The surface covered by this nanobody was mostly one face of a helix, where aromatic and aliphatic side chains lay beside a histidine and an arginine, with a strand and loops nearby. It belonged to methionyl-tRNA formyltransferase from Gammaproteobacteria, the enzyme that formylates the methionine on initiator tRNA. All structures were computed, and so was every verdict on whether a change helped or hurt binding; nothing was measured.

The target sequence, possibly a single domain of the enzyme, was: MSDSLRIIFAGTPDFAARHLDALLTSGHNVVGVFTQPDRPAGRGKKLMPSPVKVLAEEKGLPVFQPVSLRPQENQHLVADLHATSWLS

The starting nanobody was: DVQLVESGGGLVQAGGSLRLSCAASGFTDDTLLMYWGRQAPGKGREWVSFIDVILDLPAYASSVKGRFTISRDNAKNTLYLQMNNLKPEDTALYYCARVDNGRDGYLPKYWGQGTQVTVSS

Predicted starting complex, target first:
Amino acid sequence: MSDSLRIIFAGTPDFAARHLDALLTSGHNVVGVFTQPDRPAGRGKKLMPSPVKVLAEEKGLPVFQPVSLRPQENQHLVADLHATSWLS
Amino acid sequence: DVQLVESGGGLVQAGGSLRLSCAASGFTDDTLLMYWGRQAPGKGREWVSFIDVILDLPAYASSVKGRFTISRDNAKNTLYLQMNNLKPEDTALYYCARVDNGRDGYLPKYWGQGTQVTVSS
Repeated sequence: MSDSLRIIFAGTPDFAARHLDALLTSGHNVVGVFTQPDRPAGRGKKLMPSPVKVLAEEKGLPVFQPVSLRPQENQHLVADLHATSWLS
Repeated sequence: DVQLVESGGGLVQAGGSLRLSCAASGFTDDTLLMYWGRQAPGKGREWVSFIDVILDLPAYASSVKGRFTISRDNAKNTLYLQMNNLKPEDTALYYCARVDNGRDGYLPKYWGQGTQVTVSS
């Protein structure tokens, strides 16, 4: 069994989604995904999920969308057992 | 302070190869990604390839996968892009950039003037 990091990923724009996709395609263990709340976008101002949320839901990953993220949430590539502590 | 200097561009016939270099100075432990982007005349900017420097994991845009290879030489603080089987649609200004691991995440910065790649048919 390979020893892999438990990654908590945080990001919002399309470029972040490309990074998340690369992690997943390479078999890295992403245990949770944080992204900005859905925002009105486009014509008609419908609530639109972020590109990161779209990918995370497609891959069946848990998605968390707090209104505010603290700087420690940027540990998305070198994560340990802190997934449950990110919700506060 | 960080400086990124691109080189290796030029004029090449379709099917040819070029190797781009990006010399970095002031490299720090805060770097998350190094990447190559490009901008063709009259078109928007697009990412081409990046490397996650923490995991040493490369990724490629679908339009270049299998033809381009990103690599780096940590001893020389240099990022490379090997471009094979070049096509006219690869014609663009190529630039390297850095994304830092921080709260502003995924806001790439353009540090150099770029190097022109022109592929003739």

Numbering ran sequentially along each chain, without an antibody scheme. The binder used its three variable loops and framework Trp47. Its Leu32, Leu33 and Tyr35 in CDR1 met the helix, as did Phe50, Asp52 and Leu57 in CDR2 and Tyr106 in CDR3. Each variant was made from the best design so far, the template, and compared with it.

## Variant 1: Phe50Gly

Phe50Gly gave a predicted loss. The ring of this CDR2 residue had rested against target Phe15, Arg18, His19 and Ala22, spanning two turns of the helix. With glycine, the complex could not be modelled reliably. Removing the side chain probably left that face uncovered, and may also have loosened the binder's backbone.

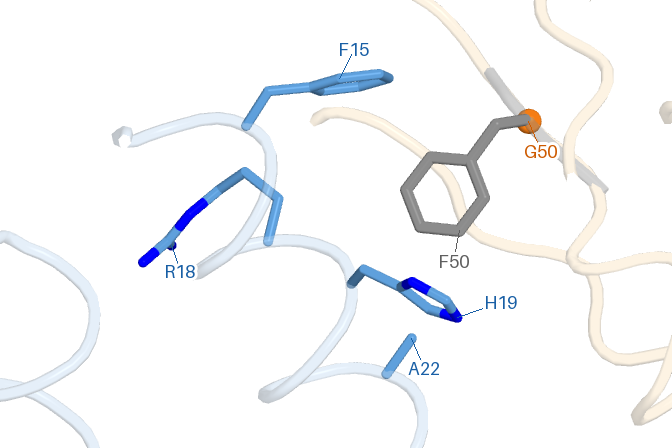
Phe50Gly on the template's pose, with the old side chain in gray, the new residue in orange and target Phe15, Arg18, His19 and Ala22 in blue. Only one of the repeated predictions is pictured each time, with dashes for its possible hydrogen bonds; the discussion ignores those that don't recur across predictions.

## Variant 2: Tyr106Arg

Tyr106Arg, in CDR3, made a far poorer predicted binder. Tyrosine had nestled among target Phe9, Pro13, Phe15, Ala16 and His19, and had hydrogen-bonded to the histidine. No trustworthy arrangement emerged for arginine. A flexible, charged side chain was presumably a poor substitute for a flat ring in this largely nonpolar pocket.

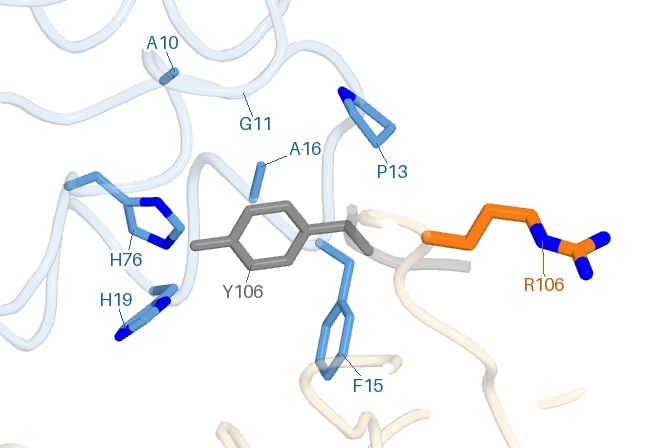
Tyr106Arg on the template's pose, among target Pro13, Phe15, Ala16 and His19.

## Variant 3: Asp52Arg

The predicted effect of Asp52Arg was strongly negative. This short CDR2 side chain had formed a hydrogen bond with target His19, and after the change the binder's placement was uncertain. Arginine reversed the charge, added length and replaced an acceptor with donors, any of which could have spoiled that pairing.

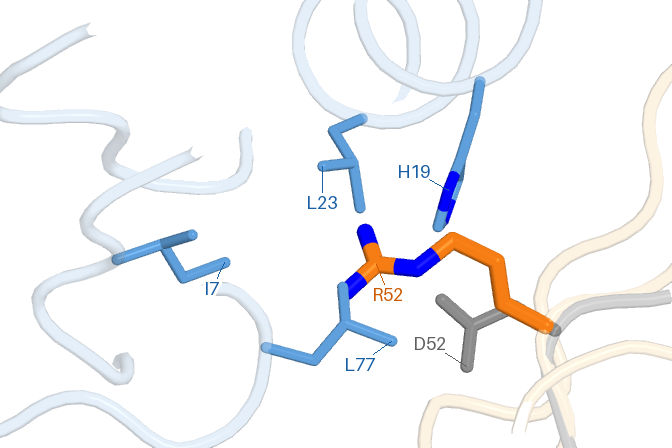
Asp52Arg overlaid on the template, near target Ile7, His19, Leu23 and Leu77.

## Variant 4: Leu55Tyr

Leu55Tyr brought a predicted loss. Farther along CDR2, leucine had leaned on target His28, in the loop just beyond the helix. The larger tyrosine may have been hard to accommodate there, although the model was too uncertain to show where its ring went.

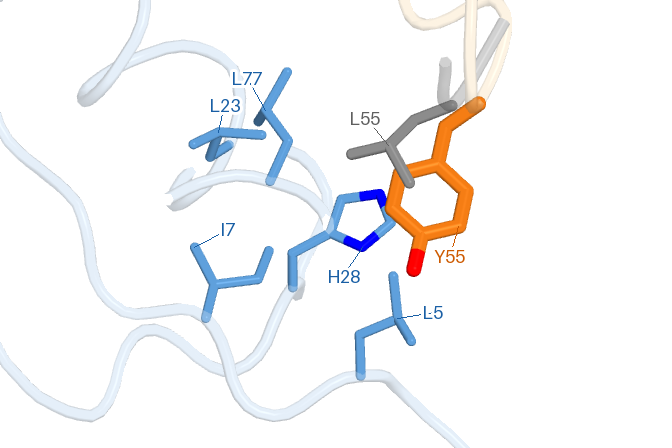
Leu55Tyr on the template's pose, beside target Leu5, Leu23 and His28.

## Variant 5: Tyr106Ser

With Tyr106Ser came a large predicted loss, and no dependable structure. Serine kept a hydroxyl but gave up the ring that had lain against target Phe9, Phe15 and their neighbours. It was probably too short either to fill the pocket or to carry that hydroxyl out to target His19.

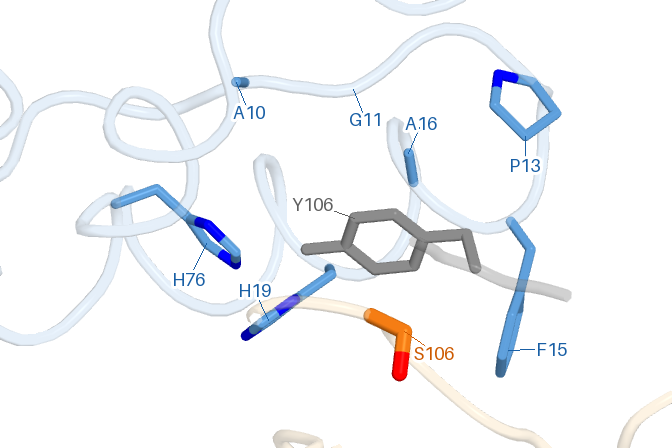
Tyr106Ser overlaid on the template, with target Pro13, Phe15, Ala16 and His19.

## Variant 6: Phe50Thr

Phe50Thr was a much poorer predicted binder. The ring's broad contact with the target helix, from Phe15 to Ala22, gave way to an ill-defined complex. Like glycine, threonine probably offered too little nonpolar surface. The contacts did not explain why it fared even worse than glycine.

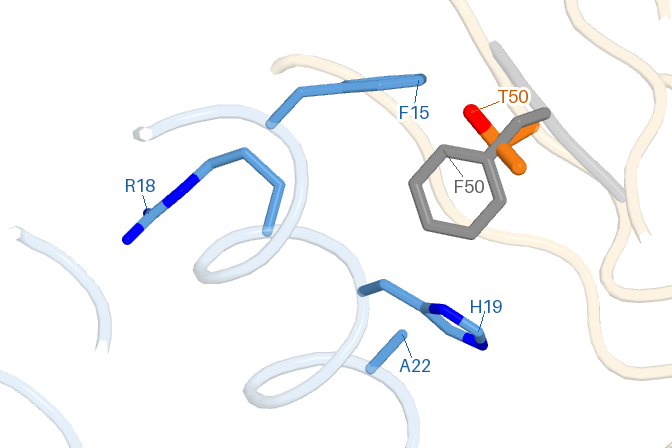
Phe50Thr on the template's pose, facing target Phe15, Arg18, His19 and Ala22.

## Variant 7: Tyr35Asp

In CDR1, Tyr35Asp had a strongly negative predicted effect. Together with binder Leu33 and Trp47, the tyrosine had helped enclose target Phe15. The variant could not be placed with confidence, but the likely cost was exchanging an aromatic neighbour of that phenylalanine for a small charged group that prefers water.

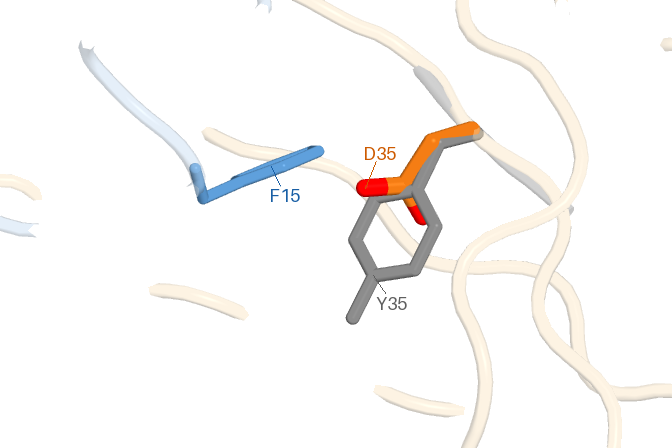
Tyr35Asp overlaid on the template, next to target Phe15.

## Variant 8: Leu57Tyr

Leu57Tyr produced a predicted loss. This CDR2 leucine had fitted against target Ala22, Leu23 and Ser26 at the end of the helix, whereas tyrosine's contacts remained uncertain. A compact, branched side chain may have matched that patch better than a long, rigid ring.

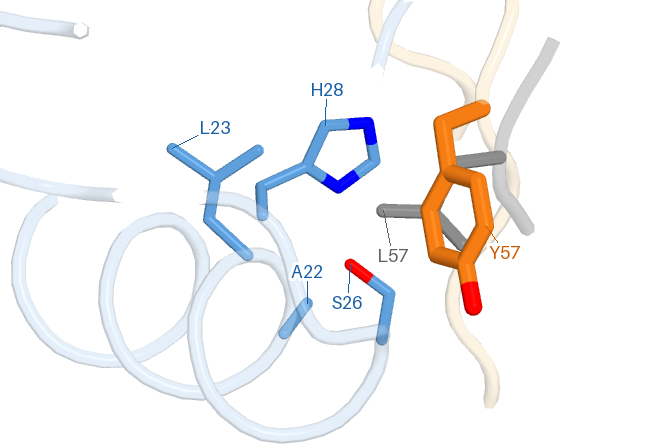
Leu57Tyr with target Ala22, Leu23, Ser26 and His28.

## Variant 9: Leu55Lys

For Leu55Lys, the predicted loss was large. Leucine had touched target His28, with target Leu5, Ile7 and Leu23 nearby, and lysine yielded no reliable binding geometry. Taken with the tyrosine result, this suggested a greasy corner that tolerated extra bulk poorly and a positive charge even less.

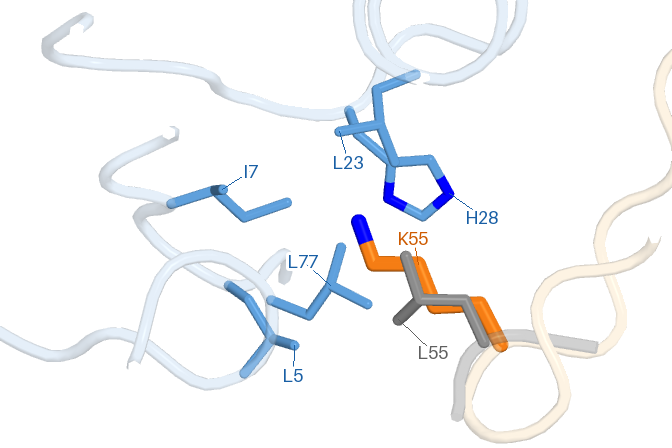
Leu55Lys on the template's pose, near target Leu5, Ile7, Leu23 and His28.

## Variant 10: Ile54Arg

Ile54Arg gave a predicted gain and became the template. In CDR2, isoleucine had packed against target Val78. With arginine the binder shifted on the target, and the new residue only grazed Trp86 and Leu87 in a target strand. A long side chain with a polar tip may have suited this edge of the interface, but such light contact did not explain the gain by itself, and the shift may have contributed.

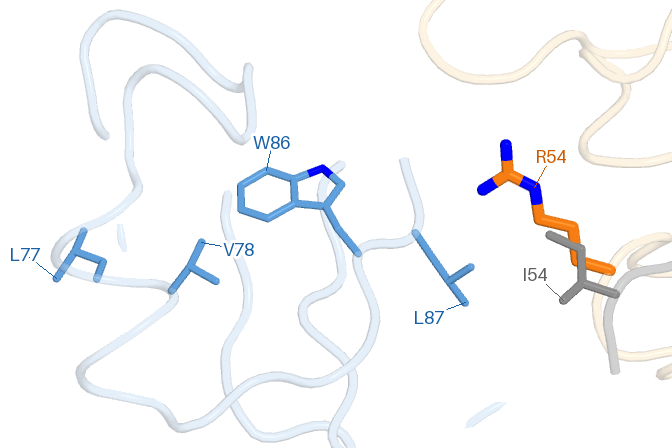
Ile54Arg with target Leu77, Val78, Trp86 and Leu87.

## Variant 11: Pro108Arg

Pro108Arg, added to the template carrying Arg54, made a far poorer predicted binder. The proline had no lasting contact with the target, and the variant had no well-defined placement, so contacts offered no explanation. One possibility was that proline's restricted backbone held CDR3 in the shape that presented nearby Tyr106.

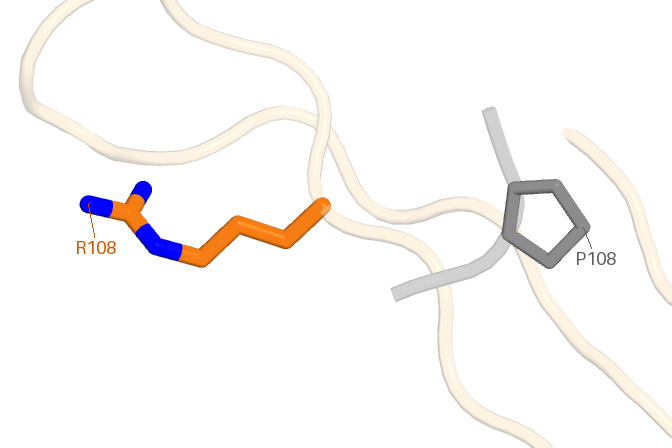
Pro108Arg on the template's pose, with no target residue close enough to be drawn.

## Variant 12: Phe50Tyr

The predicted effect of Phe50Tyr was strongly negative. Only a hydroxyl was added to the ring that had covered target Phe15, Arg18, His19 and Ala22, yet the complex was no longer modelled convincingly. The ring's tip may have had neither room for an oxygen nor a hydrogen-bonding partner for it.

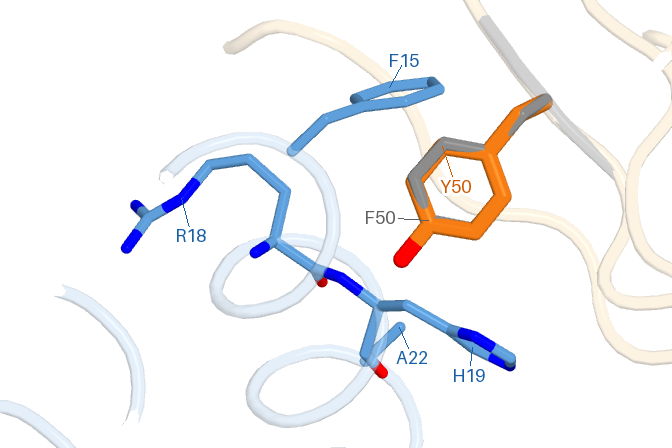
Phe50Tyr overlaid on the template, against target Phe15, Arg18, His19 and Ala22.

## Variant 13: Asp52Glu

Asp52Glu led to a predicted loss. Glutamate still touched target His19, but the hydrogen bond made by aspartate was gone. Since the charge was unchanged, geometry was the likely cause: one extra methylene could have carried the carboxylate past the position where it paired well with the histidine.

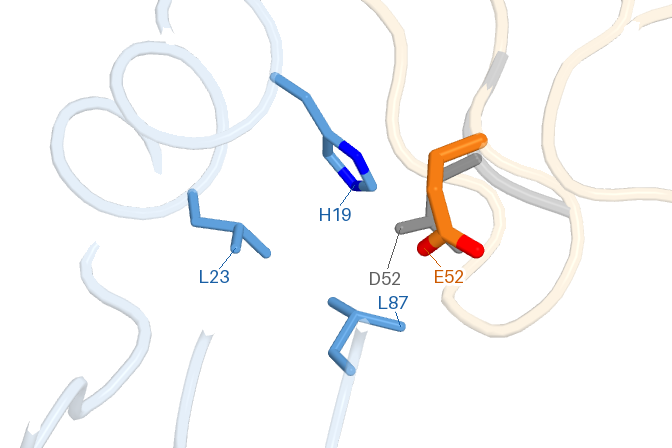
Asp52Glu with target His19, Leu23 and Leu87.

## Variant 14: Arg103Asp

Arg103Asp made a better predicted binder, and it joined Arg54 in the template. The CDR3 arginine had made no consistent contact, and aspartate merely brushed target Ser88. The clearer differences lay elsewhere: binder Asp104 gained a backbone-to-backbone hydrogen bond with target Thr12, and binder Asp52 now packed against target His19. The benefit therefore seemed indirect, perhaps because reversing the charge let the loop settle closer to the target.

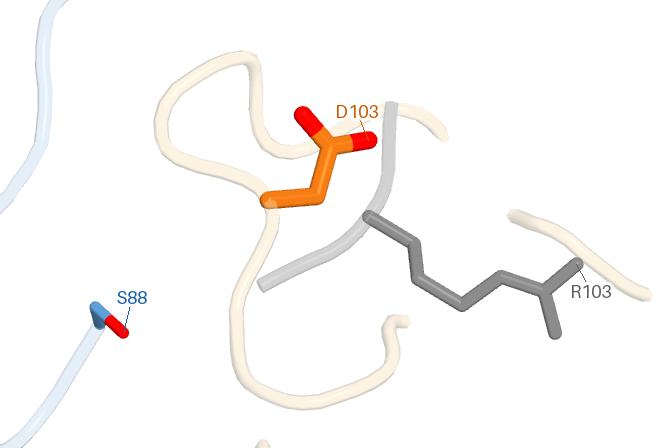
Arg103Asp beside target Ser88.

## Variant 15: Phe50Tyr

Phe50Tyr, now tried alongside Arg54 and Asp103, again caused a large predicted loss. In the template, phenylalanine still lay across the same helical face, while the tyrosine version could not be positioned reliably. The same result in two backgrounds strengthened the inference that this site needed a ring without a polar tip.

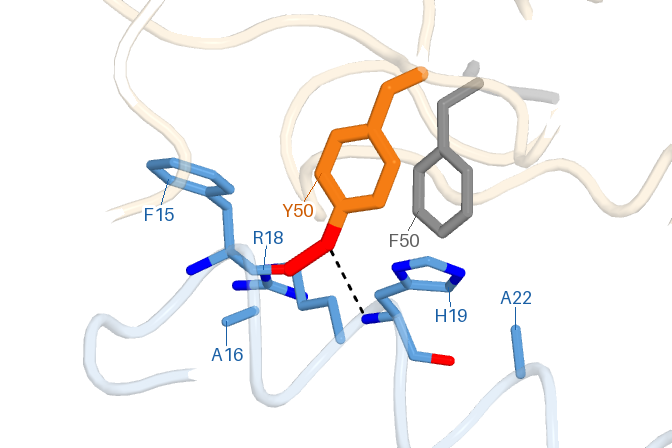
Phe50Tyr with target Phe15, Ala16, Arg18, His19 and Ala22.

## Variant 16: Tyr106Arg

On the updated template, Tyr106Arg had a strongly negative predicted effect, and this time its contacts could be examined. Like tyrosine, arginine touched target Phe9, Phe15 and Ala16 and hydrogen-bonded to His19. It even reached target Ser88 and bonded to the backbone of Ala10.

However, it no longer packed against His19, nor did binder Asp52, and binder Asp104 lost its contact with target Gly11. The new interactions apparently could not pay for looser packing and a charge in a nonpolar pocket.

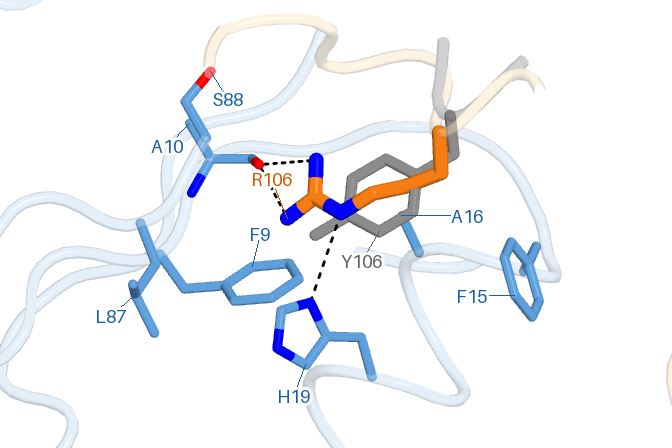
Tyr106Arg among target Phe9, Ala10, Phe15, Ala16, His19 and Ser88.

## Variant 17: Tyr106Asp

Tyr106Asp was a far poorer predicted binder, with no credible pose. Aspartate could in principle accept a hydrogen bond from a histidine, but it probably lacked the reach to do so here, and it had no ring to set against target Phe9, Phe15 and Ala16. A negative charge thus served no better as a replacement than a positive one.

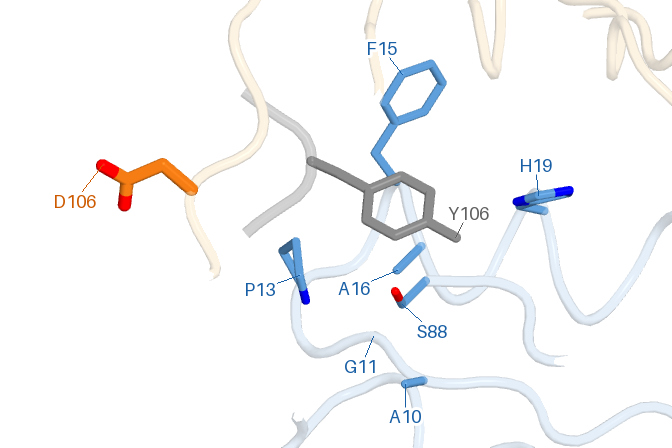
Tyr106Asp on the template's pose, near target Pro13, Phe15, Ala16 and His19.

## Variant 18: Tyr106Phe

Tyr106Phe resulted in a large predicted loss. The change kept the ring and removed only the hydroxyl, yet the binder's position became uncertain. That pointed to tyrosine's hydrogen bond with target His19 as important. Since serine had offered a hydroxyl without a ring, and phenylalanine a ring without a hydroxyl, the pocket appeared to need both.

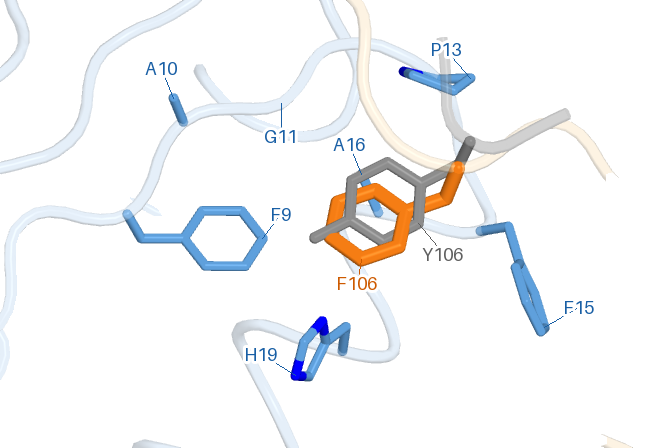
Tyr106Phe with target Phe9, Pro13, Phe15, Ala16 and His19.

## The best design and what the target favored

The best design carried Ile54Arg/Arg103Asp and was a far better predicted binder than the start, although its interface was modelled with only moderate confidence.

Its sequence was: DVQLVESGGGLVQAGGSLRLSCAASGFTDDTLLMYWGRQAPGKGREWVSFIDVRLDLPAYASSVKGRFTISRDNAKNTLYLQMNNLKPEDTALYYCARVDNGDDGYLPKYWGQGTQVTVSS

In the final model, binder Arg54 hydrogen-bonded to the backbone of target Trp86, and the backbone of binder Gly102 bonded to target Ser88. Binder Asp104 lay against target Gly11 and Leu69 and formed hydrogen bonds with Thr12 and Gln36.

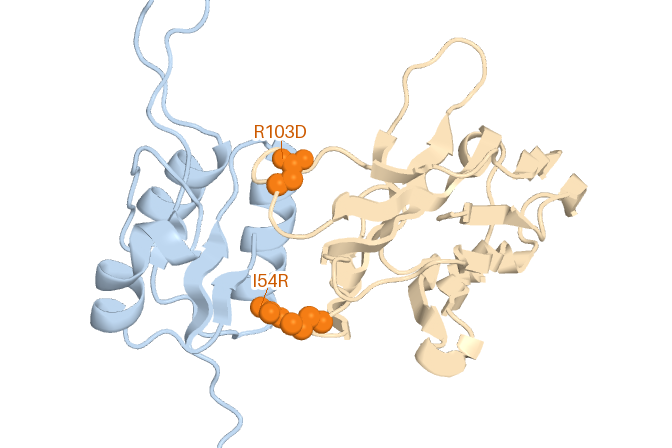
The whole final complex, with the target in pale blue, the binder in pale orange and its Arg54 and Asp103 side chains as orange spheres.

The predictions favored a binder that fitted closely around target Phe15 and His19. That meant tyrosine at binder position 106, supplying both ring and hydroxyl, and phenylalanine at 50, covering the helix with a purely nonpolar ring. It also meant a short aspartate at 52 to pair with the histidine, and tyrosine over aspartate at 35. Around this core, the predictions preferred leucines at 55 and 57 and proline at 108.

The predicted gains came at the margins, from arginine at 54 and aspartate at 103, where the benefit may have lain in how the binder settled. The changes to avoid, by the same predictions, were shrinking or charging the core aromatics, lengthening Asp52, enlarging or charging the contact leucines, and treating phenylalanine and tyrosine as interchangeable.